Side-chain swaps in a minibinder against nitrogen regulatory protein P-II

The starting design was a 70-residue minibinder that laid two helices against nitrogen regulatory protein P-II from Pseudomonadota. All structures and binding outcomes described here were predicted by computation, and none was measured in an experiment.

Target sequence: MKYVIAIIQPHRLEDVRDALVGLDIAAFTASEVRRFGDSEEHTEFYRAAEFNVGFLPKTKIEFAVSDALADRAVKALRDAATTGSIGDGRIYVLDLAQTVQIKSGKIDADVAAL

Starting binder sequence: MEFTEKQKEIIRKIKELIELLDILFSMIMADFTGTSPVKPSKEEKQVLNAAYELTEKMIYELDDKLKKSQ

Structure prediction before any mutation:
Amino acid sequence: MKYVIAIIQPHRLEDVRDALVGLDIAAFTASEVRRFGDSEEHTEFYRAAEFNVGFLPKTKIEFAVSDALADRAVKALRDAATTGSIGDGRIYVLDLAQTVQIKSGKIDADVAAL
Amino acid sequence: MEFTEKQKEIIRKIKELIELLDILFSMIMADFTGTSPVKPSKEEKQVLNAAYELTEKMIYELDDKLKKSQ
């Protein structure tokens, strides 16, 4: 299993949701975040930190997915999220050792798969 | 770091655009989460998303101008 974390532009959120639902990934978390250094490490406006310009709004998306679906999910996610901007964000893919459904106690149940 | 007066003017414009970006962000997230008192049309959502994209691109274009001003 994989755990996917995507930091995306907020205005792409609806298209990303639609792409994930289209792969039967219908359970994910969205959160509002501020991201520092999401593009070039040495952008000049980050160096102007005394003007409080260092953090930009992003949306964080998180979900679990099977190993078999992970590559398709990442591709669909990237295709939906990209604008060509420096600030397009990043996708992290982590190995997921276990999931537990709180209601039932079932282990590794209901992870979206092909 | 000491910036020239022209560089300070560019930084001020970037700050104003980031303030606008924050307003647009709040509107996008309120609509997506269903916490907005008004449900925008498809066209209004398209305008909101386009405004966000343009504002964000303008911030980075002005930052590039800062880099080239050295």

On binder helix 1, Ile18 and Leu21 covered the target loop carrying Val53, Leu56 and Pro57, and Asp22 paired with target Arg34. Further along, binder Phe25, Ile28, Met29 and Phe32 lay across the target helix that begins at Pro10 and the neighbouring strands. Helix 2 contributed Lys45 opposite target Glu14, Tyr52 against target Pro10 and His11, Glu56 hydrogen bonded to target Gln9, and Tyr60 on target Leu56, Ile86 and Gly87. A script chose the swaps, and each trial was built on and compared with the current lead, meaning the best design up to that point.

1. The swap p.Lys45Ile, in helix 2, gave a much poorer predicted binder than the starting design. Lys45 had formed a salt bridge with target Glu14, and with isoleucine there the binder could not be placed reliably. A short, uncharged side chain cannot replace that pairing, which may have mattered all the more because binder Asp31 held a like charge near the same glutamate.

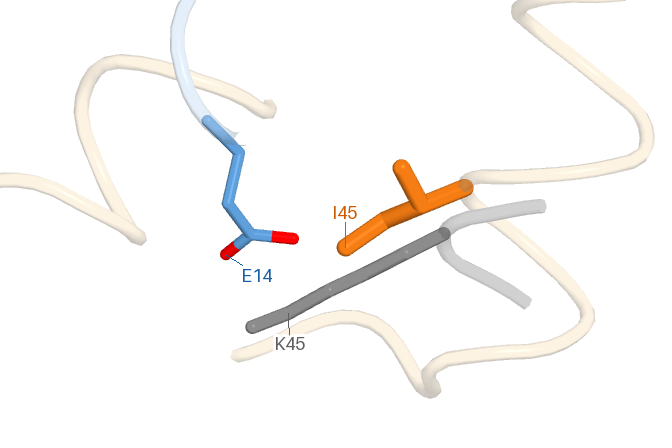
The p.Lys45Ile swap overlaid on the earlier design's pose, with the old side chain in gray, the new one in orange and target Glu14 in blue. Only one of the repeated predictions is pictured each time, with dashes for its possible hydrogen bonds; the text follows the consensus of the predictions, so the two can differ.

2. With p.Tyr60Asp, also in helix 2, predicted affinity was far lower. The tyrosine had rested on target Leu56, Ile86 and Gly87, whereas the variant had no dependable binding position. Aspartate probably failed to cover this largely nonpolar patch, and its charge would be costly to bury there.

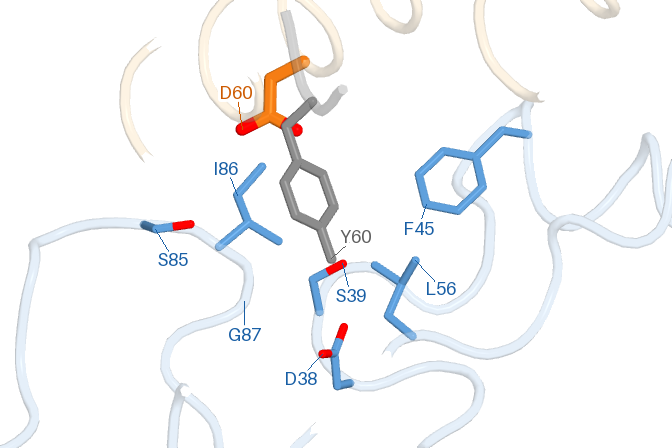
The p.Tyr60Asp swap overlaid on the earlier pose, near target Asp38, Leu56, Ile86 and Gly87.

3. In helix 1, p.Ile28Glu was predicted to be damaging. Ile28 had packed against target Pro10 and His11, and the arrangement of the complex became uncertain without it. Lost hydrophobic contact is a likely cause, perhaps compounded by bringing another acid near target Glu14.

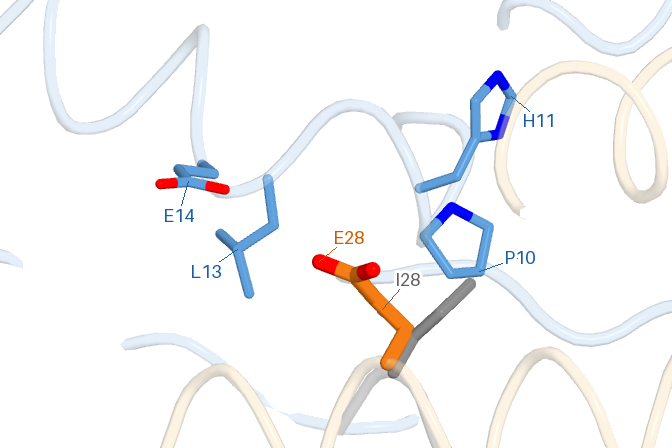
The p.Ile28Glu swap beside target Pro10, His11, Leu13 and Glu14.

4. The helix 2 swap p.Lys57Tyr was expected to hurt binding. Lys57 had made no consistent contact with the target, yet the tyrosine variant had no well-defined position on it. The contacts do not explain this result.

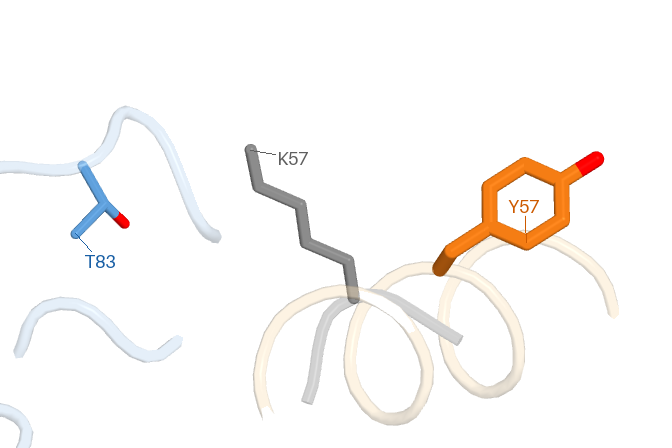
The p.Lys57Tyr swap overlaid on the earlier pose, with target Thr83.

5. Near the end of helix 2, p.Leu66Lys made the modelled interface deteriorate sharply. Leu66 had only grazed target Phe45, and the lysine variant could not be docked with any certainty. So light a contact hardly accounts for so large an effect.

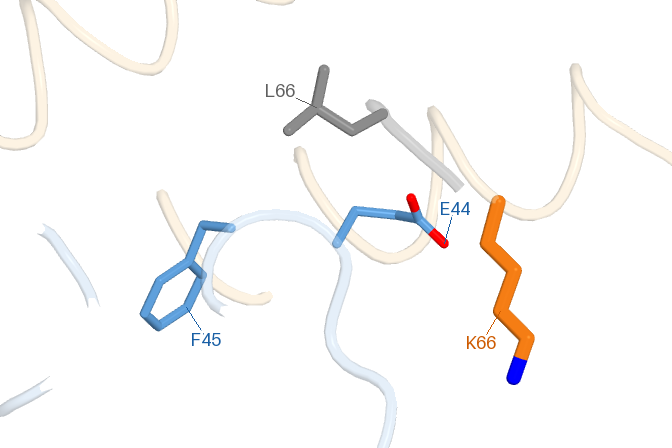
The p.Leu66Lys swap overlaid on the earlier pose, near target Glu44 and Phe45.

6. Putting the opposite charge at that position, p.Leu66Asp, also gave a much poorer predicted binder. The light touch on target Phe45 again gave way to an uncertain complex. Since both charges fared badly, the nonpolar character of leucine may have mattered, possibly for the binder's own fold. The starting design remained the current lead.

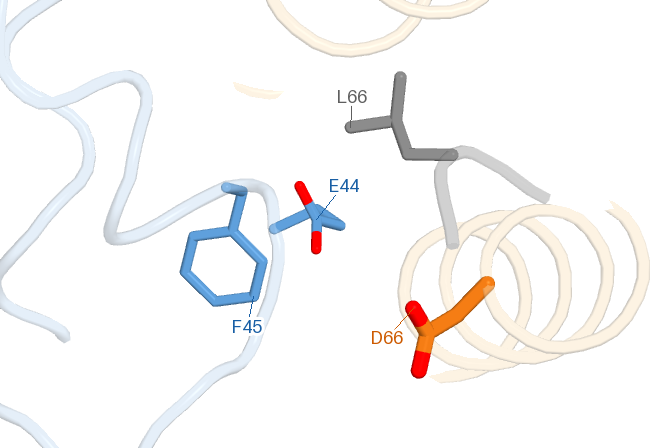
The p.Leu66Asp swap overlaid on the earlier pose, near target Glu44 and Phe45.

7. The swap p.Asp63His, in helix 2, was predicted to be tolerated, with no clear change either way. Asp63 had just brushed target Phe45, while histidine packed against that ring and hydrogen bonded to target His42 and the backbone of target Val53. Elsewhere, binder Ile11 moved from target Phe51 to Glu50, and binder Lys15 paired with that glutamate. The added contacts brought no net predicted benefit, and the swap was not kept.

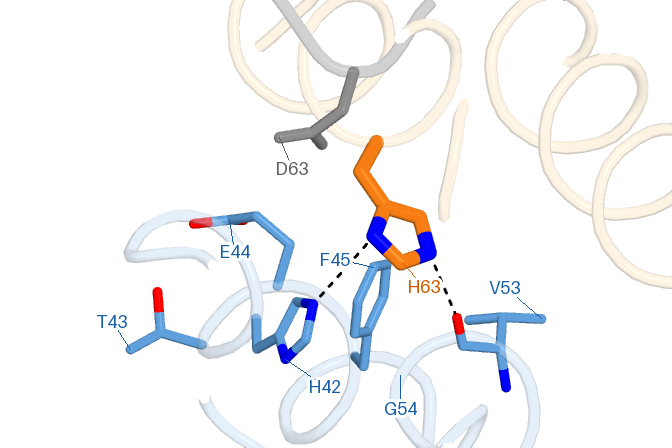
The p.Asp63His swap among target His42, Phe45, Val53 and Gly54.

8. Together, p.Asp22Glu in helix 1 and p.Lys67Arg in helix 2 gave a better predicted binder. Glu22 preserved the salt bridge to target Arg34, which now also touched binder Phe25. Arg67 packed against target Glu41, where lysine had only skimmed target His42 and Thr43. Both swaps kept their charge while adding reach, which may have eased the fit, but neither was tested alone. The pair was carried forward in the current lead.

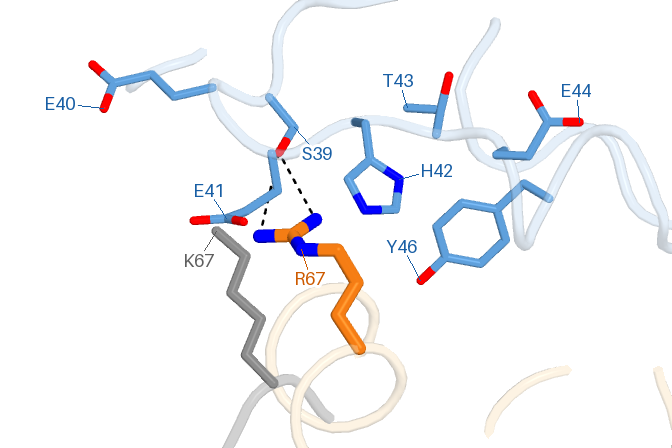
The p.Lys67Arg swap near target Glu41, His42, Thr43 and Tyr46.

9. Predicted affinity was lower with p.Glu53Leu in helix 2. Leucine lay against target His11 just as glutamate had, but the salt bridge between binder Lys45 and target Glu14 disappeared. New packing by binder Phe3 on target Arg47 and Phe51 apparently did not compensate. The missing bridge is a plausible cause, in keeping with trial 1, and Glu53 stayed.

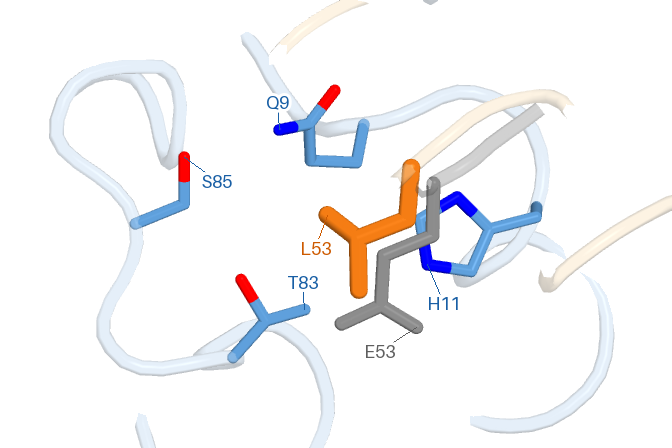
The p.Glu53Leu swap with target Gln9, His11, Thr83 and Ser85.

10. In helix 1, p.Phe32Lys was predicted to be severely damaging. The ring had lain on target Leu13 and Arg17, and no trustworthy complex emerged for the variant. Lysine presumably took away a broad nonpolar face while placing a positive charge beside the arginine, and it was discarded.

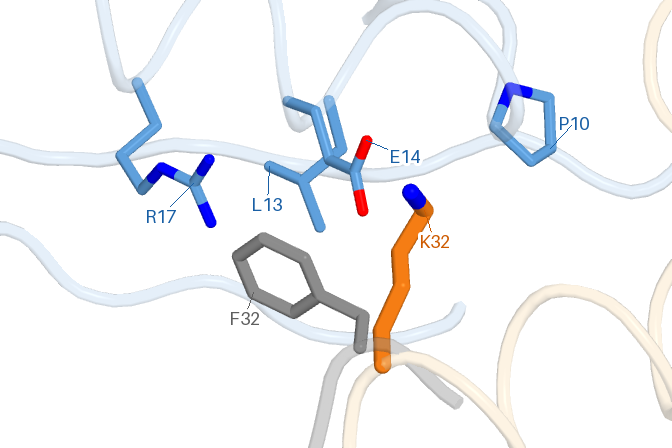
The p.Phe32Lys swap facing target Pro10, Leu13, Glu14 and Arg17.

11. With p.Glu56Tyr in helix 2, the modelled interface improved. In the current lead, Glu56 had hydrogen bonded to target Gln9 and formed a salt bridge with target Lys58. Tyrosine packed against target Gln9, Leu56 and Gly87 and hydrogen bonded to target Asp38 and Lys58, although binder Tyr60 gave up its own contacts with Asp38 and Gly87. A ring with a polar tip seems to suit this mixed pocket, since it can fill space and still satisfy charged neighbours. This variant became the current lead.

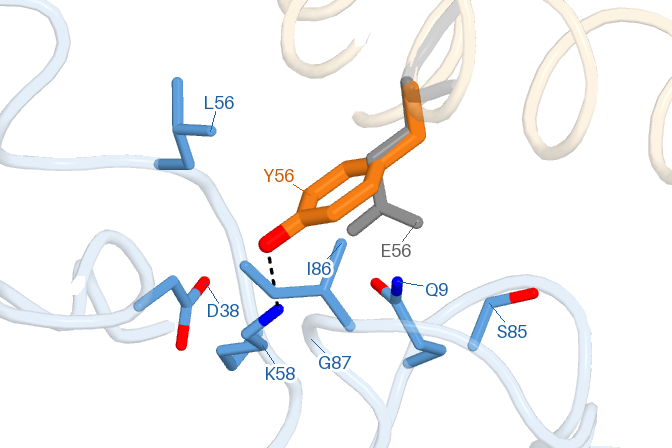
The p.Glu56Tyr swap among target Gln9, Asp38, Leu56, Lys58 and Gly87.

12. The helix 1 swap p.Met29Phe left predicted affinity essentially unchanged. Methionine had touched target Leu13, Glu32 and Thr59, and phenylalanine traded Leu13 for target Ala30 and Ser31 while keeping the rest. The site appeared able to accommodate either large hydrophobic side chain, and Met29 was retained.

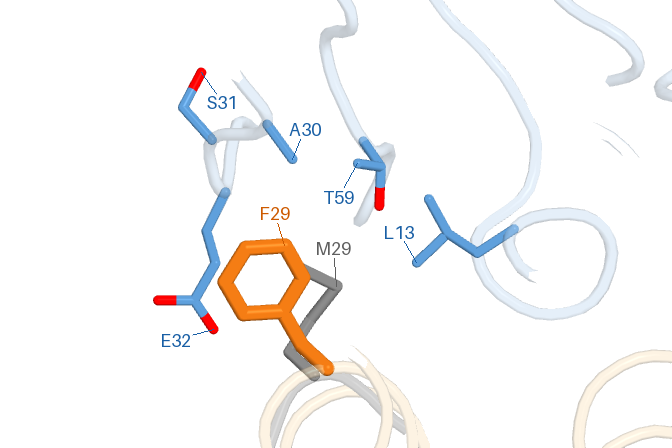
The p.Met29Phe swap against target Leu13, Ala30, Ser31, Glu32 and Thr59.

13. Combining p.Met1Val at the N-terminus with p.Met29Lys produced a far poorer predicted binder. Binder position 1 had no persistent target contact before or after. Lys29 gained a salt bridge with target Glu32 but lost methionine's packing, and binder Ile18, Leu21 and Phe25 came away from target Leu56, Pro57 and Arg34, respectively. This suggests that a charge pair was a poor substitute for nonpolar packing, though the trial did not separate the two swaps. Neither was kept.

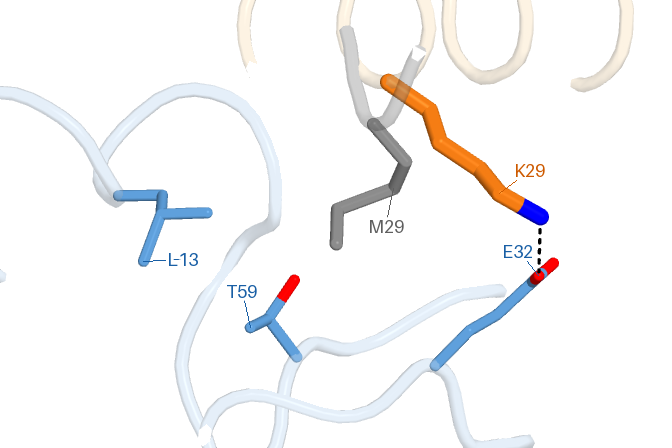
The p.Met29Lys swap with target Leu13, Glu32 and Thr59.

14. Back in helix 2, p.Asp63Lys was predicted to be advantageous. Asp63 had no lasting target contact in the current lead, whereas lysine formed a salt bridge with target Glu50, lay along target Val53 and hydrogen bonded to its backbone. Binder Ile14 and Ile59 also settled onto target Val53 and Leu56, respectively. Length and a full positive charge may explain why lysine helped where histidine, tried in an earlier background, had made no difference. Lys63 joined the current lead.

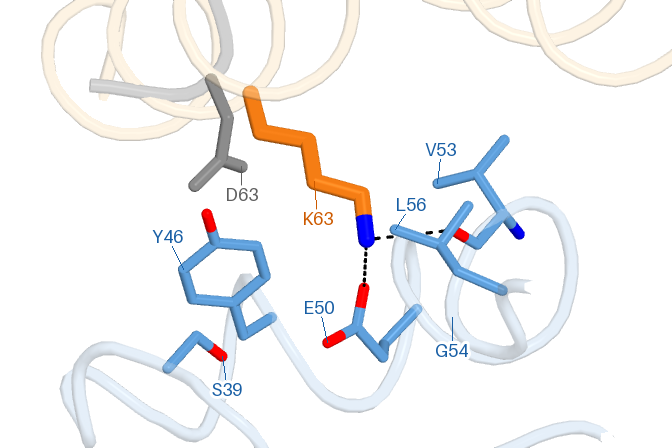
The p.Asp63Lys swap near target Tyr46, Glu50, Val53 and Leu56.

15. The modelled interface deteriorated badly with p.Phe25His in helix 1 plus p.Tyr56Glu in helix 2. His25 kept phenylalanine's contacts with target Pro10, Glu32 and Pro57 but not those with Arg34 and Lys58. Glu56 paired with target Lys58 and lacked the tyrosine's packing. Undoing the gain of trial 11 probably contributed, and the smaller, more polar ring at position 25 may have added to the loss, but their shares are unknown. Both swaps were dropped.

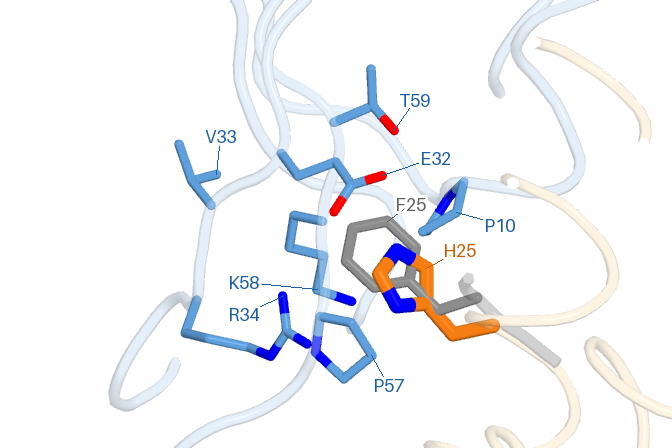
The p.Phe25His swap among target Pro10, Glu32, Arg34, Pro57 and Lys58.

16. Shortening a helix 1 side chain with p.Leu21Ala lowered predicted affinity greatly. Leucine had packed against target Pro57, which alanine scarcely reached. Binder Glu22 picked up contact with that proline and binder Ile11 and Lys15 engaged target Asn52, while binder Lys63 lost its hydrogen bond to the target Val53 backbone. The bulk of Leu21 probably helped seat this target loop, and it stayed in the current lead.

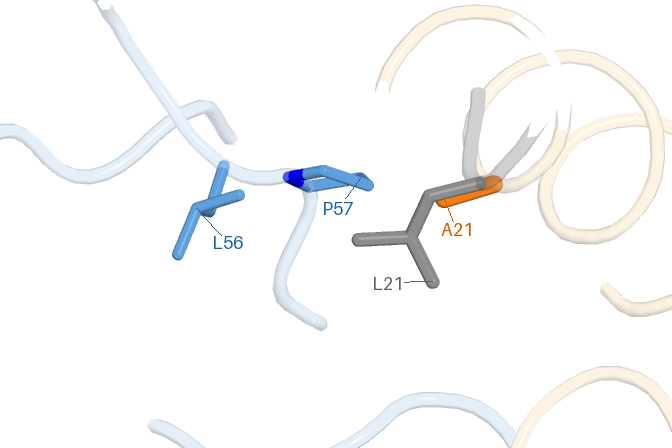
The p.Leu21Ala swap beside target Leu56 and Pro57.

17. The pair p.Phe3Trp, in the N-terminal loop, and p.Ile18Asp, in helix 1, was expected to hurt binding severely. Trp3 kept phenylalanine's contacts with target Phe45 and Ala49 and added Ala48. Asp18 made only glancing contact with target Val53 and Leu56, which isoleucine had covered, and binder Lys63 lost its salt bridge to target Glu50. An acid on that hydrophobic patch is the likelier cause, although neither swap was isolated. Neither was carried forward.

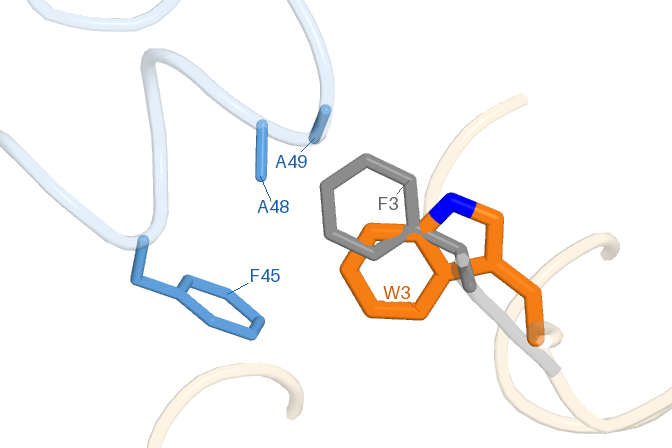
The p.Phe3Trp swap against target Phe45, Ala48 and Ala49.

18. The swap p.Phe32Ile, in helix 1, gave a much poorer predicted binder. Phenylalanine had spanned target Leu13, Arg17 and Phe28, whereas isoleucine touched target Leu13 and Glu14. Binder Phe25 and Met29 also lost their packing on target Lys58 and Thr59, respectively. Taken with trial 10, this suggests that being nonpolar was not enough and that the site favored a broad, flat ring.

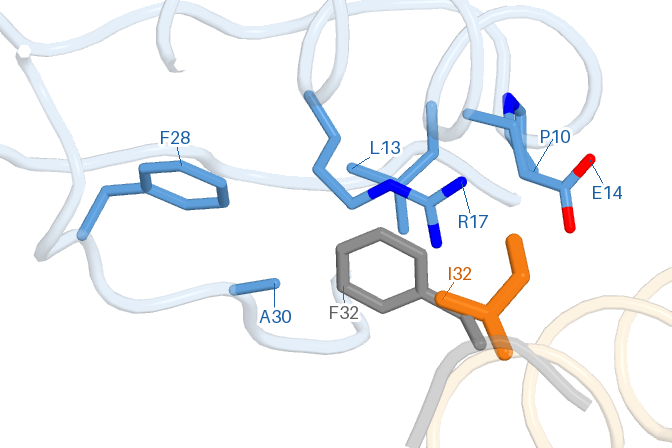
The p.Phe32Ile swap with target Leu13, Glu14, Arg17 and Phe28.

The best design overall came from trial 14 and carried p.Asp22Glu, p.Glu56Tyr, p.Asp63Lys and p.Lys67Arg. It was a far better predicted binder than the starting design, and its interface was modelled with confidence.

Final binder sequence: MEFTEKQKEIIRKIKELIELLEILFSMIMADFTGTSPVKPSKEEKQVLNAAYELTYKMIYELKDKLRKSQ

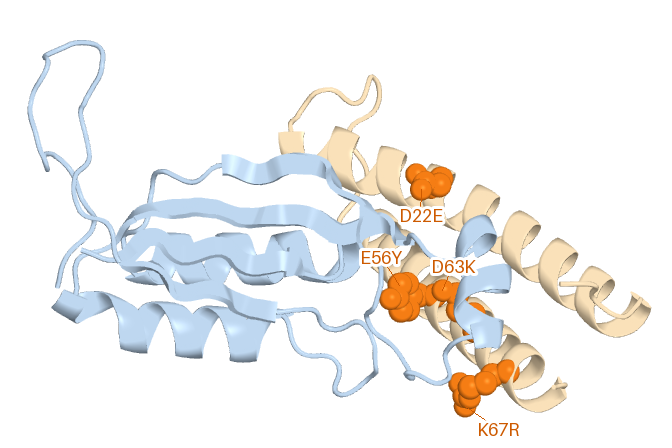
The whole final complex, with the target in pale blue, the binder in pale orange and the side chains that differ from the start as orange spheres.

Against this target, the predictions favor a continuous hydrophobic face on binder helix 1. That means full-sized aliphatic side chains at binder positions 18 and 21 for target Val53, Leu56 and Pro57, with binder Phe25 and Ile28 around target Pro10. Binder position 29 accepts methionine or phenylalanine, while position 32 did best with an aromatic ring over target Leu13 and Arg17. The evidence for positions 18 and 25 is less direct, because they changed only in paired swaps.

On helix 2, the predictions favor tyrosines at binder positions 56 and 60 around target Leu56, along with lysines at 45 and 63 to meet target Glu14 and Glu50. Binder Glu22, opposite target Arg34, and binder Arg67, which ended up on target Tyr46, are supported only as a pair. The changes to avoid are putting charges on the nonpolar patches, shrinking the side chains that cover them, and disturbing the salt bridge to target Glu14. Binder Lys57 and Leu66 also call for caution, since replacing them was predicted to be damaging even though they had made little contact with the target.